# Nanobody mutations against a pyridoxamine 5'-phosphate oxidase domain protein

The target is a pyridoxamine 5'-phosphate oxidase N-terminal domain-containing protein from Actinomycetota.

Target sequence: MTEPLPANVRAFVEAQPVGILATTRPDGSIRQSLVYHVLDGDRIEISTLGSRAKARDVARIGRASYCVPAHERPFASVTLEGPARIVTEGAGAITTALFGKIFGTPPDPPLTDEAVAAMDRVILELTVARAYGASYLPED

Starting nanobody, numbered sequentially along the chain: DVQLQESGGGLVQAGGSLRLSCAASGSINRMLILGWWRQAPGKEREFVARIYLGDSPELADSVKGRFTISIDSAENTLALQMNRLKPEDTAVYYCFALDDGNYWGQGTQVTVSS

A model of the two together, with the target as the first chain:
């Protein structure tokens, strides 16, 4: 981690439900998909299936780019880049937190790592090394 | 990506029943949320029913007791059983899945005549 996220960027990213994930296909071309996320420290956590192409891209390349657009005016965005990996440890807790963010009420009891693994569910984790495009965000 | 395709829509008399089905390209029982939304002419899309993995189904108050949502794992389909249909149920019905993002079907028309 070379630069921690500024408070206004963190607040913006936490407030948005979705972003556009860019990963690299085997032929070097770009794959984009709209995904839900949670922010934990300087890490973007995305719950997905291990069999999904975006997850396989990350497992192979170890990098991703993630653009978080505002859902309303003024239309701002922040792009987050860095190392990315596929994680299974802690996936139950992260998927539980994601449910809470999307629906306001997390699963109770919380999902376990074993439960989500039985569904082939993994976490695509982006460690934010660079953030840019924040010029229209409110200041602290 | 997940592709969803609805079927079972049509014209039905008030008080009648219809069963909608939604086929998925991926394993449907591994989705975080599965559900049905509908859109009547000139109105916004509204929630009808959803099912959370490992949880009880949730239905909109306007359809509670009349509609049932279910998963057929063997057929890899999501179903909506609609009983005691009313003209107010006339809409395009959309299959919905949430996983890493949102996935929508193209919709099937349900028309309830008086």
């Amino acid at each position: 981690m070379t630069e921690p996220l500024p408070a206004n960027v963190r607040a913006f990213v936490e407030a948005q439900p979705v972003g556009i994930l860019a990963t690299t296909r085997p032929d070097g071309s770009i794959r984009q998909s709209l995904v839900y996320h949670v922010l934990d420290g300087d890490r973007i956590e995305i719950s997905t299936l291990g069999s999904r192409a975006k997850a396989r891209d990350v497992a192979r390349i170890g990098r991703a780019s993630y653009c978080v657009p505002a859902h309303e005016r003024p239309f701002a965005s922040v792009t987050l880049e860095g190392p990315a990996r596929i994680v299974t440890e802690g996936a139950g807790a992260i998927t539980t937190a994601l449910f809470g963010k999307i629906f306001g009420t997390p699963p109770d009891p919380p999902l376990t790592d074993e439960a989500v693994a039985a569904m082939d569910r993994v976490i695509l984790e982006l460690t934010v090394a660079r953030a840019y495009g924040a010029s229209y965000l409110p200041e602290d | 990506d997940v592709q969803l395709q609805e079927s079972g829509g049509g014209l039905v008399q008030a008080g009648g029943s219809l069963r909608l089905s939604c086929a998925a390209s991926g394993s449907i029982n591994r989705m975080l949320i599965l559900g049905w939304w509908r859109q009547a002419p000139g109105k916004e899309r509204e929630f009808v029913a959803r099912i959370y993995l490992g949880d009880s189904p949730e239905l909109a108050d306007s359809v509670k007791g009349r509609f049932t949502i279910s998963i057929d794992s063997a057929e890899n389909t999501l179903a909506l059983q609609m009983n005691r249909l009313k003209p107010e149920d006339t809409a395009v019905y959309y299959c919905f899945a949430l996983d890493d993002g949102n996935y929508w079907g193209q919709g099937t028309q349900v028309t309830v005549s008086s």

All structures and effects on binding described here are computed rather than measured.

## 1. Y52R+L98V

Y52R+L98V improves predicted binding and becomes the template, the best design so far, on which further mutations are made and judged. Binder Tyr52 in CDR2 only grazes target Phe103, whereas arginine lies against target Phe99 and Thr105 and hydrogen-bonds to the Thr105 backbone. In CDR3, the smaller Val98 keeps target Tyr36 and Phe103 but gives up Ile102. Arginine's long stem and polar tip plausibly suit this junction of helix and loop, although neither mutation is tested alone.

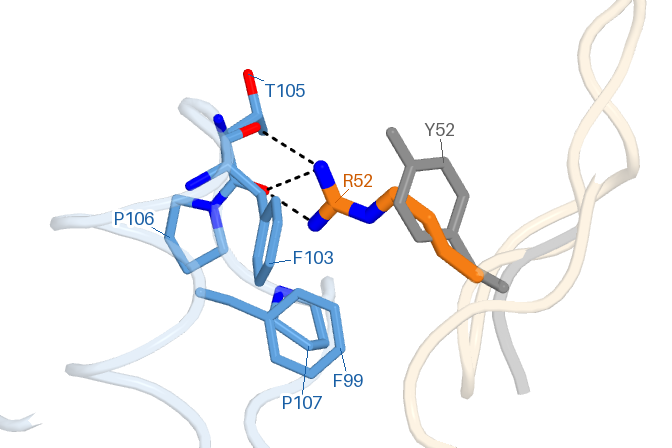
Y52R, with the old side chain in gray, the new one in orange, and target residues including Phe99, Phe103 and Thr105 in blue. In every panel, a dashed line is a polar contact in that particular model; the text counts only contacts that most of the models share.

## 2. I33T+D100Q

I33T+D100Q underperforms severely in silico, and no reliable binding geometry emerges. In the template, binder Ile33 touches target Phe99 and Phe103, while binder Asp100 forms a salt bridge with target Lys54 and hydrogen bonds with Thr48 and the Tyr36 backbone. Threonine offers less hydrophobic surface and glutamine has no charge, so either could be responsible.

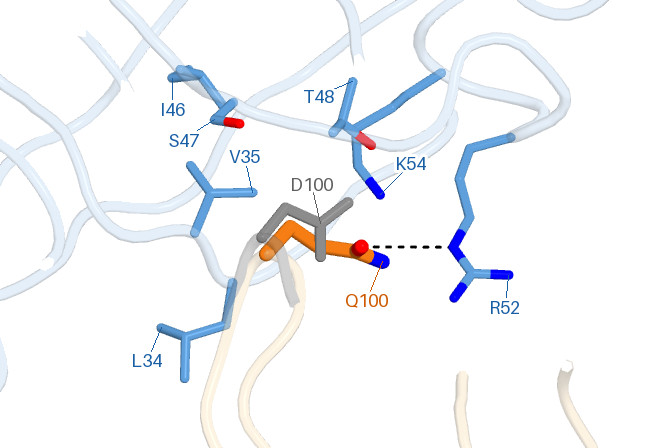
D100Q beside target Val35, Thr48, Arg52 and Lys54.

## 3. M31F+L53V+G54N

M31F+L53V+G54N is expected to be a stronger binder and is carried forward. Binder Val53 keeps target Leu111 and trades Met119 for Phe99. Where glycine has no lasting contact, binder Asn54 rests on target Pro109 and hydrogen-bonds to its backbone. Binder residue 31 stays peripheral, which suggests, without proving it, that the gain comes from CDR2.

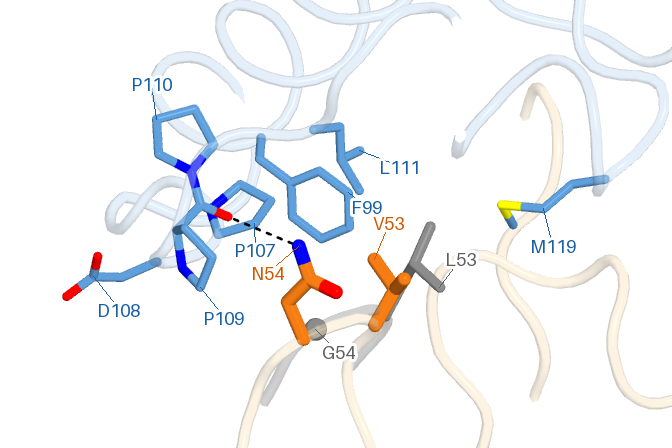
L53V+G54N with target Phe99, Pro109, Leu111 and Met119.

## 4. D100N+G101S

Predicted binding is greatly reduced by D100N+G101S, and the candidate cannot be placed on the target with confidence. Asparagine nearly matches the shape of binder Asp100 but cannot form its salt bridge to target Lys54, so the charge probably matters. Replacing binder Gly101, which only skims the target strand from Leu34 to Tyr36, may also restrict the CDR3 backbone.

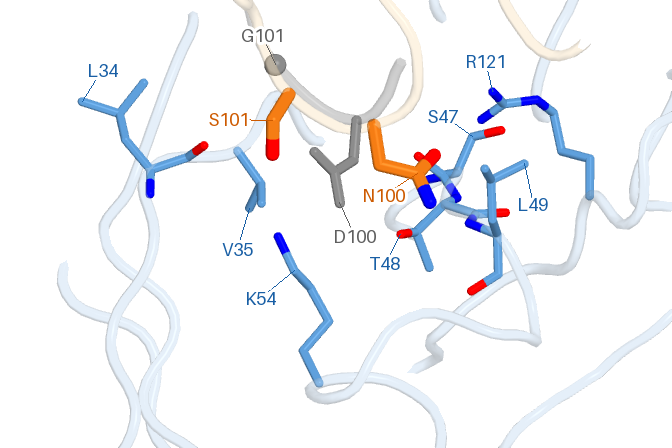
D100N+G101S laid onto the template's pose, near target Val35, Thr48 and Lys54.

## 5. R30N+N102D

R30N+N102D outperforms the template in silico and replaces it. Binder Asn30 in CDR1 retains the contact with target Leu49 and the backbone hydrogen bond to Arg121, and adds Met119. Binder Asp102 engages target Tyr36 just as asparagine does. Both mutations make the binder more negative, which may suit a site containing target Arg52, Lys54 and Arg121.

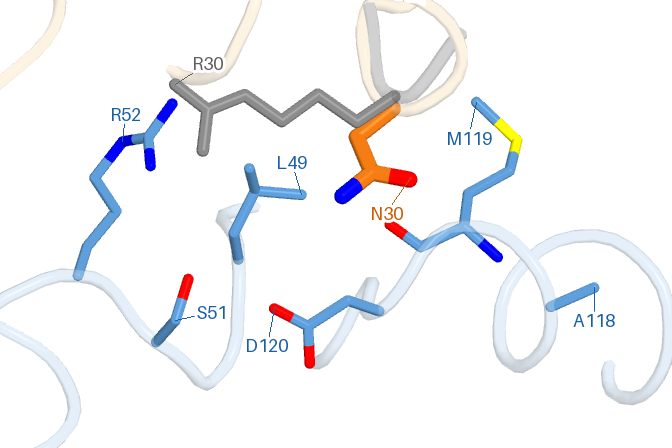
R30N near target Leu49, Arg52 and Met119.

## 6. F31H+I33V

With F31H+I33V, predicted binding is essentially unchanged, and the template stays. Binder Val33 reaches target Phe99 and Phe103 as isoleucine does, so the missing methyl group appears dispensable. Binder His31, like phenylalanine, remains at the margin of the interface.

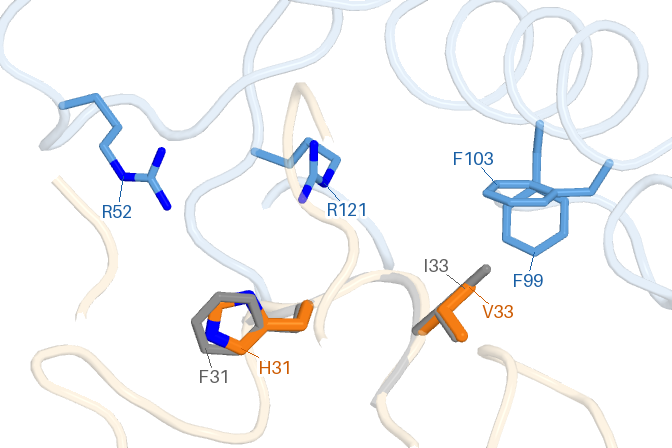
F31H+I33V with target Arg52, Phe99, Phe103 and Arg121.

## 7. L32Y+G101M

L32Y+G101M performs about as well as the template in silico and is not adopted. Binder Tyr32 keeps target Phe99 but exchanges Thr95 and Arg121 for Phe103 and Pro107. Binder Met101 adds packing against target Val18, Leu34, Val35 and Tyr36. However, binder Ile33, Arg52 and Val53 all lose target Phe99, so gains and losses may cancel.

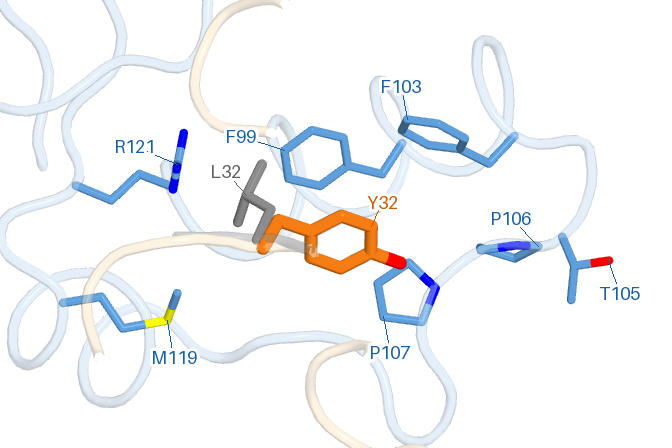
L32Y among target Phe99, Phe103, Pro107 and Arg121.

## 8. N30F+R52K

N30F+R52K leaves predicted binding about the same, so neither mutation is kept. Binder Phe30 adds target Asp120 and preserves the backbone hydrogen bond to Arg121. Binder Lys52 still meets target Phe99 but loses Thr105, hydrogen bond included. A long, positively charged side chain may suffice here, or the two changes may offset each other.

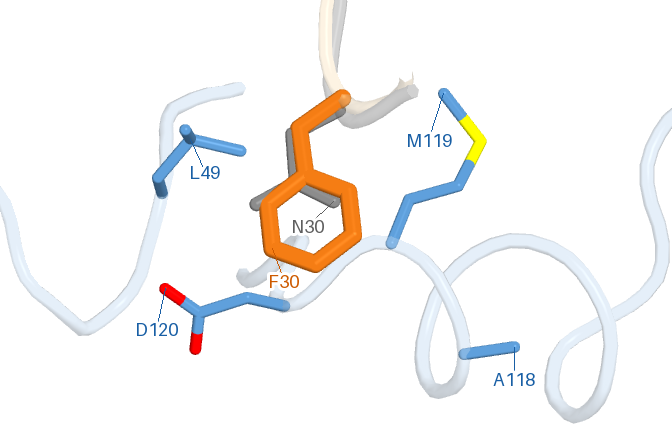
N30F beside target Leu49, Met119 and Asp120.

## 9. D99E+D102G

D99E+D102G is expected to bind much like the template, which is retained. Binder Glu99 keeps the salt bridge to target Arg52, while the one to Arg121 gives way to a backbone hydrogen bond. Binder Gly102 loses packing against target Tyr36 but hydrogen-bonds to it through the backbone. These surviving polar links may explain the tolerance.

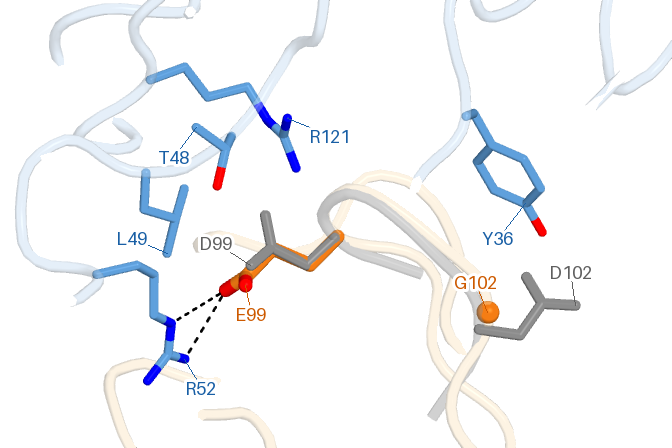
D99E+D102G with target Tyr36, Arg52 and Arg121.

## 10. N30T+L32T+V53T

N30T+L32T+V53T is expected to be a much weaker binder. Binder Val53 sits against target Phe99, Leu111 and Met119, whereas the similarly sized threonine makes no persistent contact. Binder Thr32 trades target Thr95 and Arg121 for Phe103, and binder Thr30 loses target Met119. Binder Ile33 and Arg52 also leave target Phe99. Hydroxyl groups probably suit this hydrophobic patch poorly, though the individual effects cannot be separated.

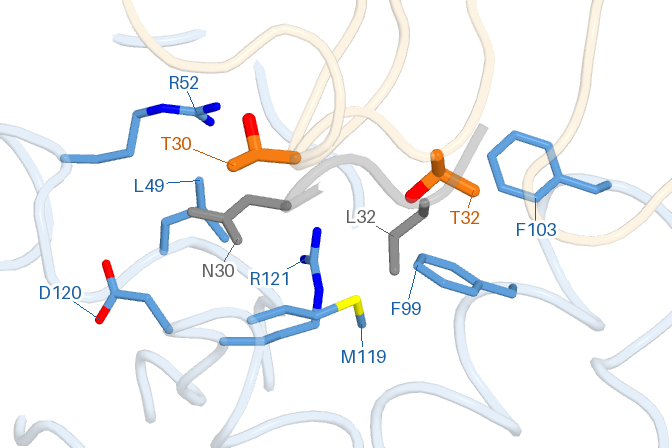
N30T+L32T near target Leu49, Phe99, Met119 and Arg121.

## 11. V98I+D100Y

V98I+D100Y sharply reduces predicted binding and yields no trustworthy model of the complex. Isoleucine only modestly enlarges binder Val98, next to target Phe103. Tyrosine is the likelier cause, since it removes the charge of binder Asp100 and puts a bulky ring where a small carboxylate meets target Thr48 and Lys54.

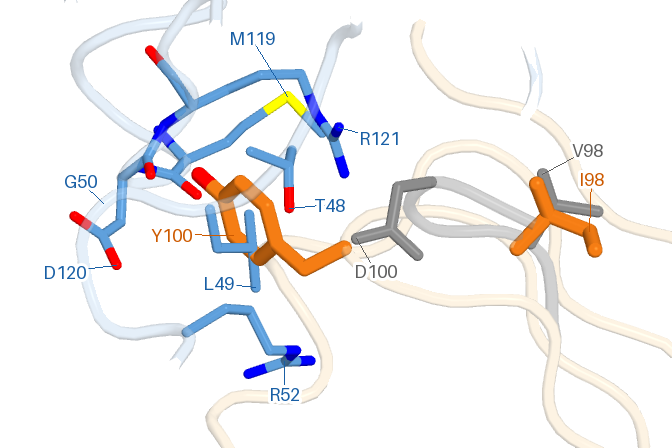
V98I+D100Y laid onto the template's pose, with target Thr48, Leu49, Arg52 and Arg121.

## 12. I33M+D55L

Predicted binding is improved by I33M+D55L, which becomes the template. Binder Asp55 merely brushes the like-charged target Asp108, whereas leucine settles against target Phe99 and Pro107. Neighbouring binder Asn54 gains target Pro107 and a backbone-to-backbone hydrogen bond with Asp108. A better-seated CDR2 may outweigh the losses: binder Met33 keeps only target Phe103, binder Leu32 leaves target Thr95 and Phe99, and binder Arg52 no longer hydrogen-bonds to target Thr105.

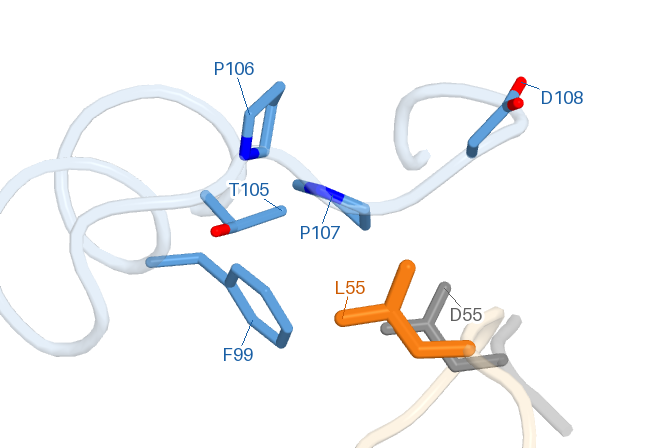
D55L beside target Phe99, Pro107 and Asp108.

## 13. L34M+L55K

L34M+L55K underperforms the new template in silico. Binder residue 34 has no stable target contact in either form. Binder Lys55 gives up leucine's packing against target Phe99 and Pro107, and binder Asn54 loses its backbone bond to target Asp108. Lysine forms no salt bridge with that aspartate, suggesting that hydrophobic fit matters more here than opposite charge.

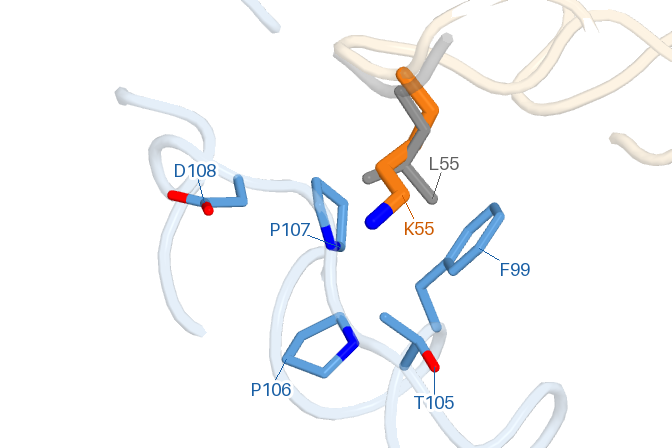
L55K with target Phe99, Thr105, Pro107 and Asp108.

## 14. F31L+L32V

For F31L+L32V, predicted binding is greatly reduced. Binder residue 31 remains marginal, while binder Val32 contacts target Phe99 instead of Arg121. Binder Val98 also gains that ring, but binder Arg52, Val53 and Leu55 all lose it. As with threonine, a short, beta-branched residue at binder position 32 may disturb how CDR2 meets the target helix.

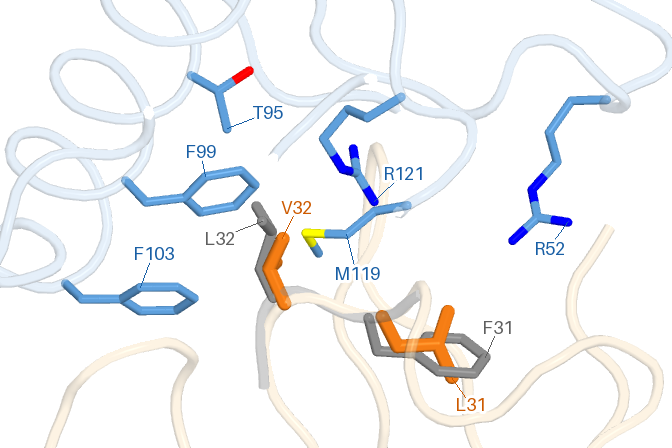
F31L+L32V near target Thr95, Phe99, Met119 and Arg121.

## 15. R52N+L55V

R52N+L55V is expected to be a far weaker binder. Binder Asn52 keeps target Phe99 but not Phe103, and binder Val55 loses target Phe99 and scarcely reaches Pro107. Between them, binder Asn54 loses packing against target Asp108 and Pro109, along with the Asp108 backbone bond. The shorter side chains seem unable to support CDR2 against the target loop.

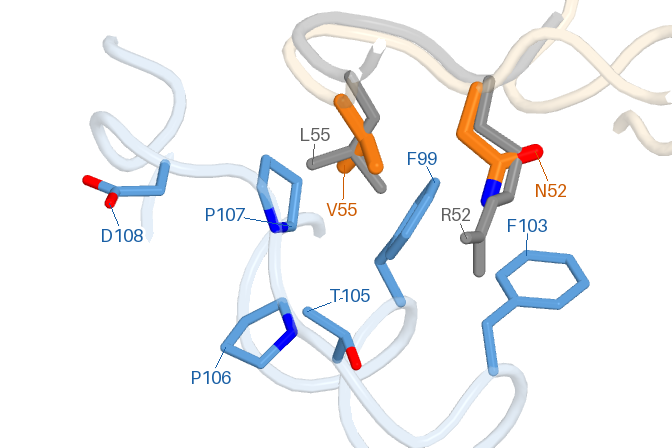
R52N+L55V with target Phe99, Phe103, Pro107 and Asp108.

## 16. R52L+D102N

R52L+D102N reduces predicted binding. The direct contacts do not explain this: binder Leu52 retains target Phe99 and Phe103, and binder Asn102 retains target Tyr36. The cost may lie in binder Asn54 losing target Pro107 and Asp108, or in the removal of the charges.

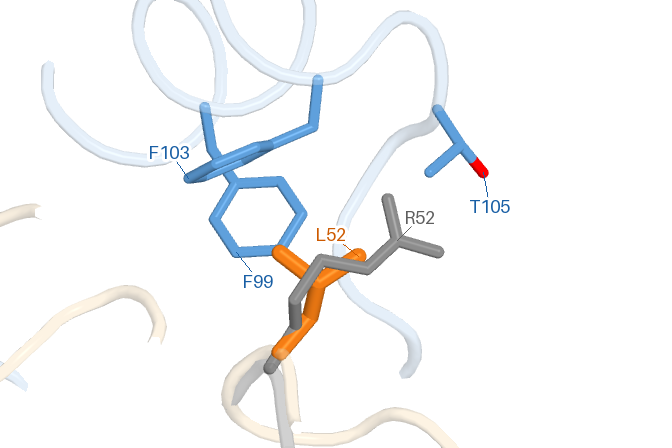
R52L beside target Phe99, Phe103 and Thr105.

## 17. L34M+S56P

L34M+S56P roughly matches the template in silico and is not carried forward. Neither binder position holds a target contact before or after mutation. The apparent tolerance of L34M points to L55K as the more likely source of the decline in candidate 13.

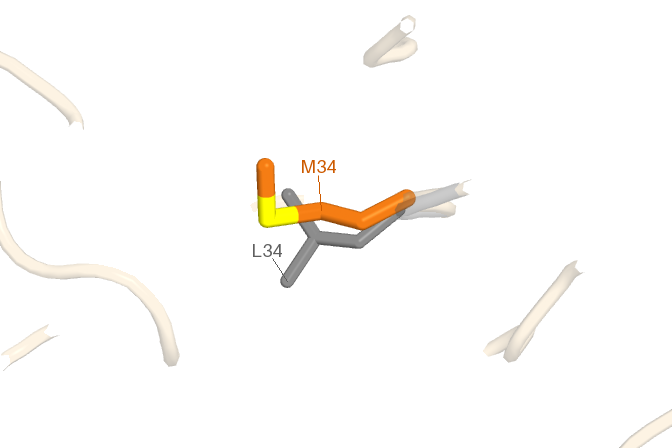
L34M, with no target residue close enough to be drawn.

## 18. N29I+V53E+D102T

N29I+V53E+D102T underperforms in silico by a wide margin. Binder Glu53 keeps target Leu111 but loses Phe99 and Met119, and binder Asn54 detaches from target Asp108. Binder Thr102 retains only the hydrogen bond to target Tyr36, while binder residue 29 stays peripheral. A carboxylate in the hydrophobic patch is the most plausible cause, though it is not tested alone.

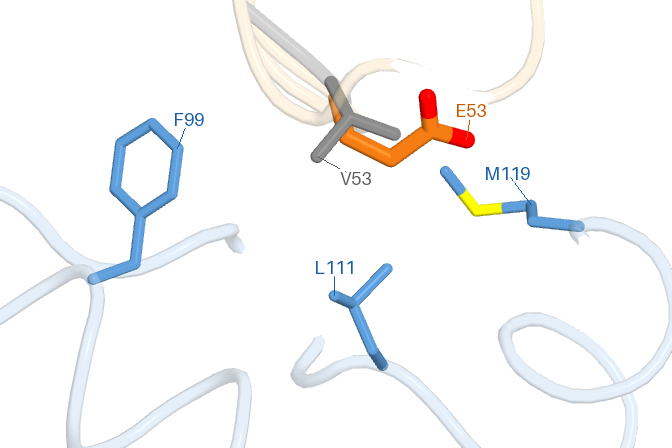
V53E among target Phe99, Leu111 and Met119.

## Final design and what the predictions favor

Candidate 12 is the best design overall and is expected to be a far stronger binder than the starting nanobody. It carries R30N+M31F+I33M+Y52R+L53V+G54N+D55L+L98V+N102D.

Final sequence: DVQLQESGGGLVQAGGSLRLSCAASGSINNFLMLGWWRQAPGKEREFVARIRVNLSPELADSVKGRFTISIDSAENTLALQMNRLKPEDTAVYYCFAVDDGDYWGQGTQVTVSS

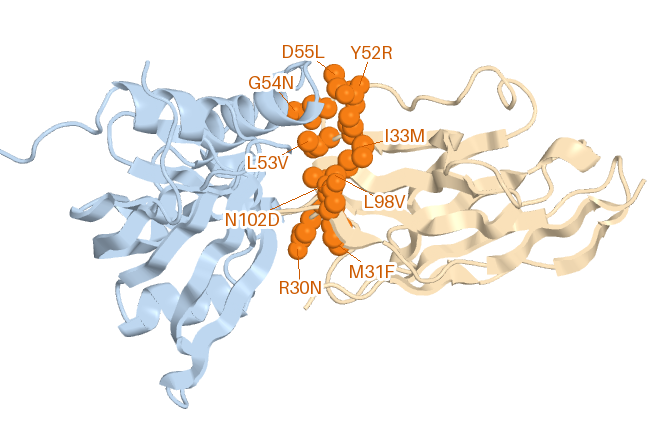
The final complex, with the target in pale blue, the binder in pale orange and side chains that differ from the start as orange spheres.

Against the target's basic patch, the predictions favor an acidic CDR3. Binder Asp100 pairs with target Arg52 and Lys54 and hydrogen-bonds to Thr48 and the Tyr36 backbone. Binder Asp99 bridges target Arg52 and Arg121, with glutamate apparently tolerated, and framework Asp1 adds salt bridges to the same patch. Binder position 102 hydrogen-bonds to target Tyr36, with aspartate seemingly preferable to asparagine.

Around target Phe99, Phe103, Leu111 and Met119, they favor hydrophobic side chains of suitable reach: binder Val53 and Leu55, with nonpolar residues at 33 and 98 and a long, basic one at 52. Binder Asn54 ties CDR2 to the target backbone at Asp108 and Pro109. In CDR1, leucine or tyrosine appears to suit position 32, while positions 30 and 31 accept varied side chains.

The predictions argue against replacing binder Asp100, placing short beta-branched residues at 32, making 53 polar, putting shorter neutral residues at 52, or making 55 smaller or charged. Because every candidate combines mutations, each of these preferences remains an inference.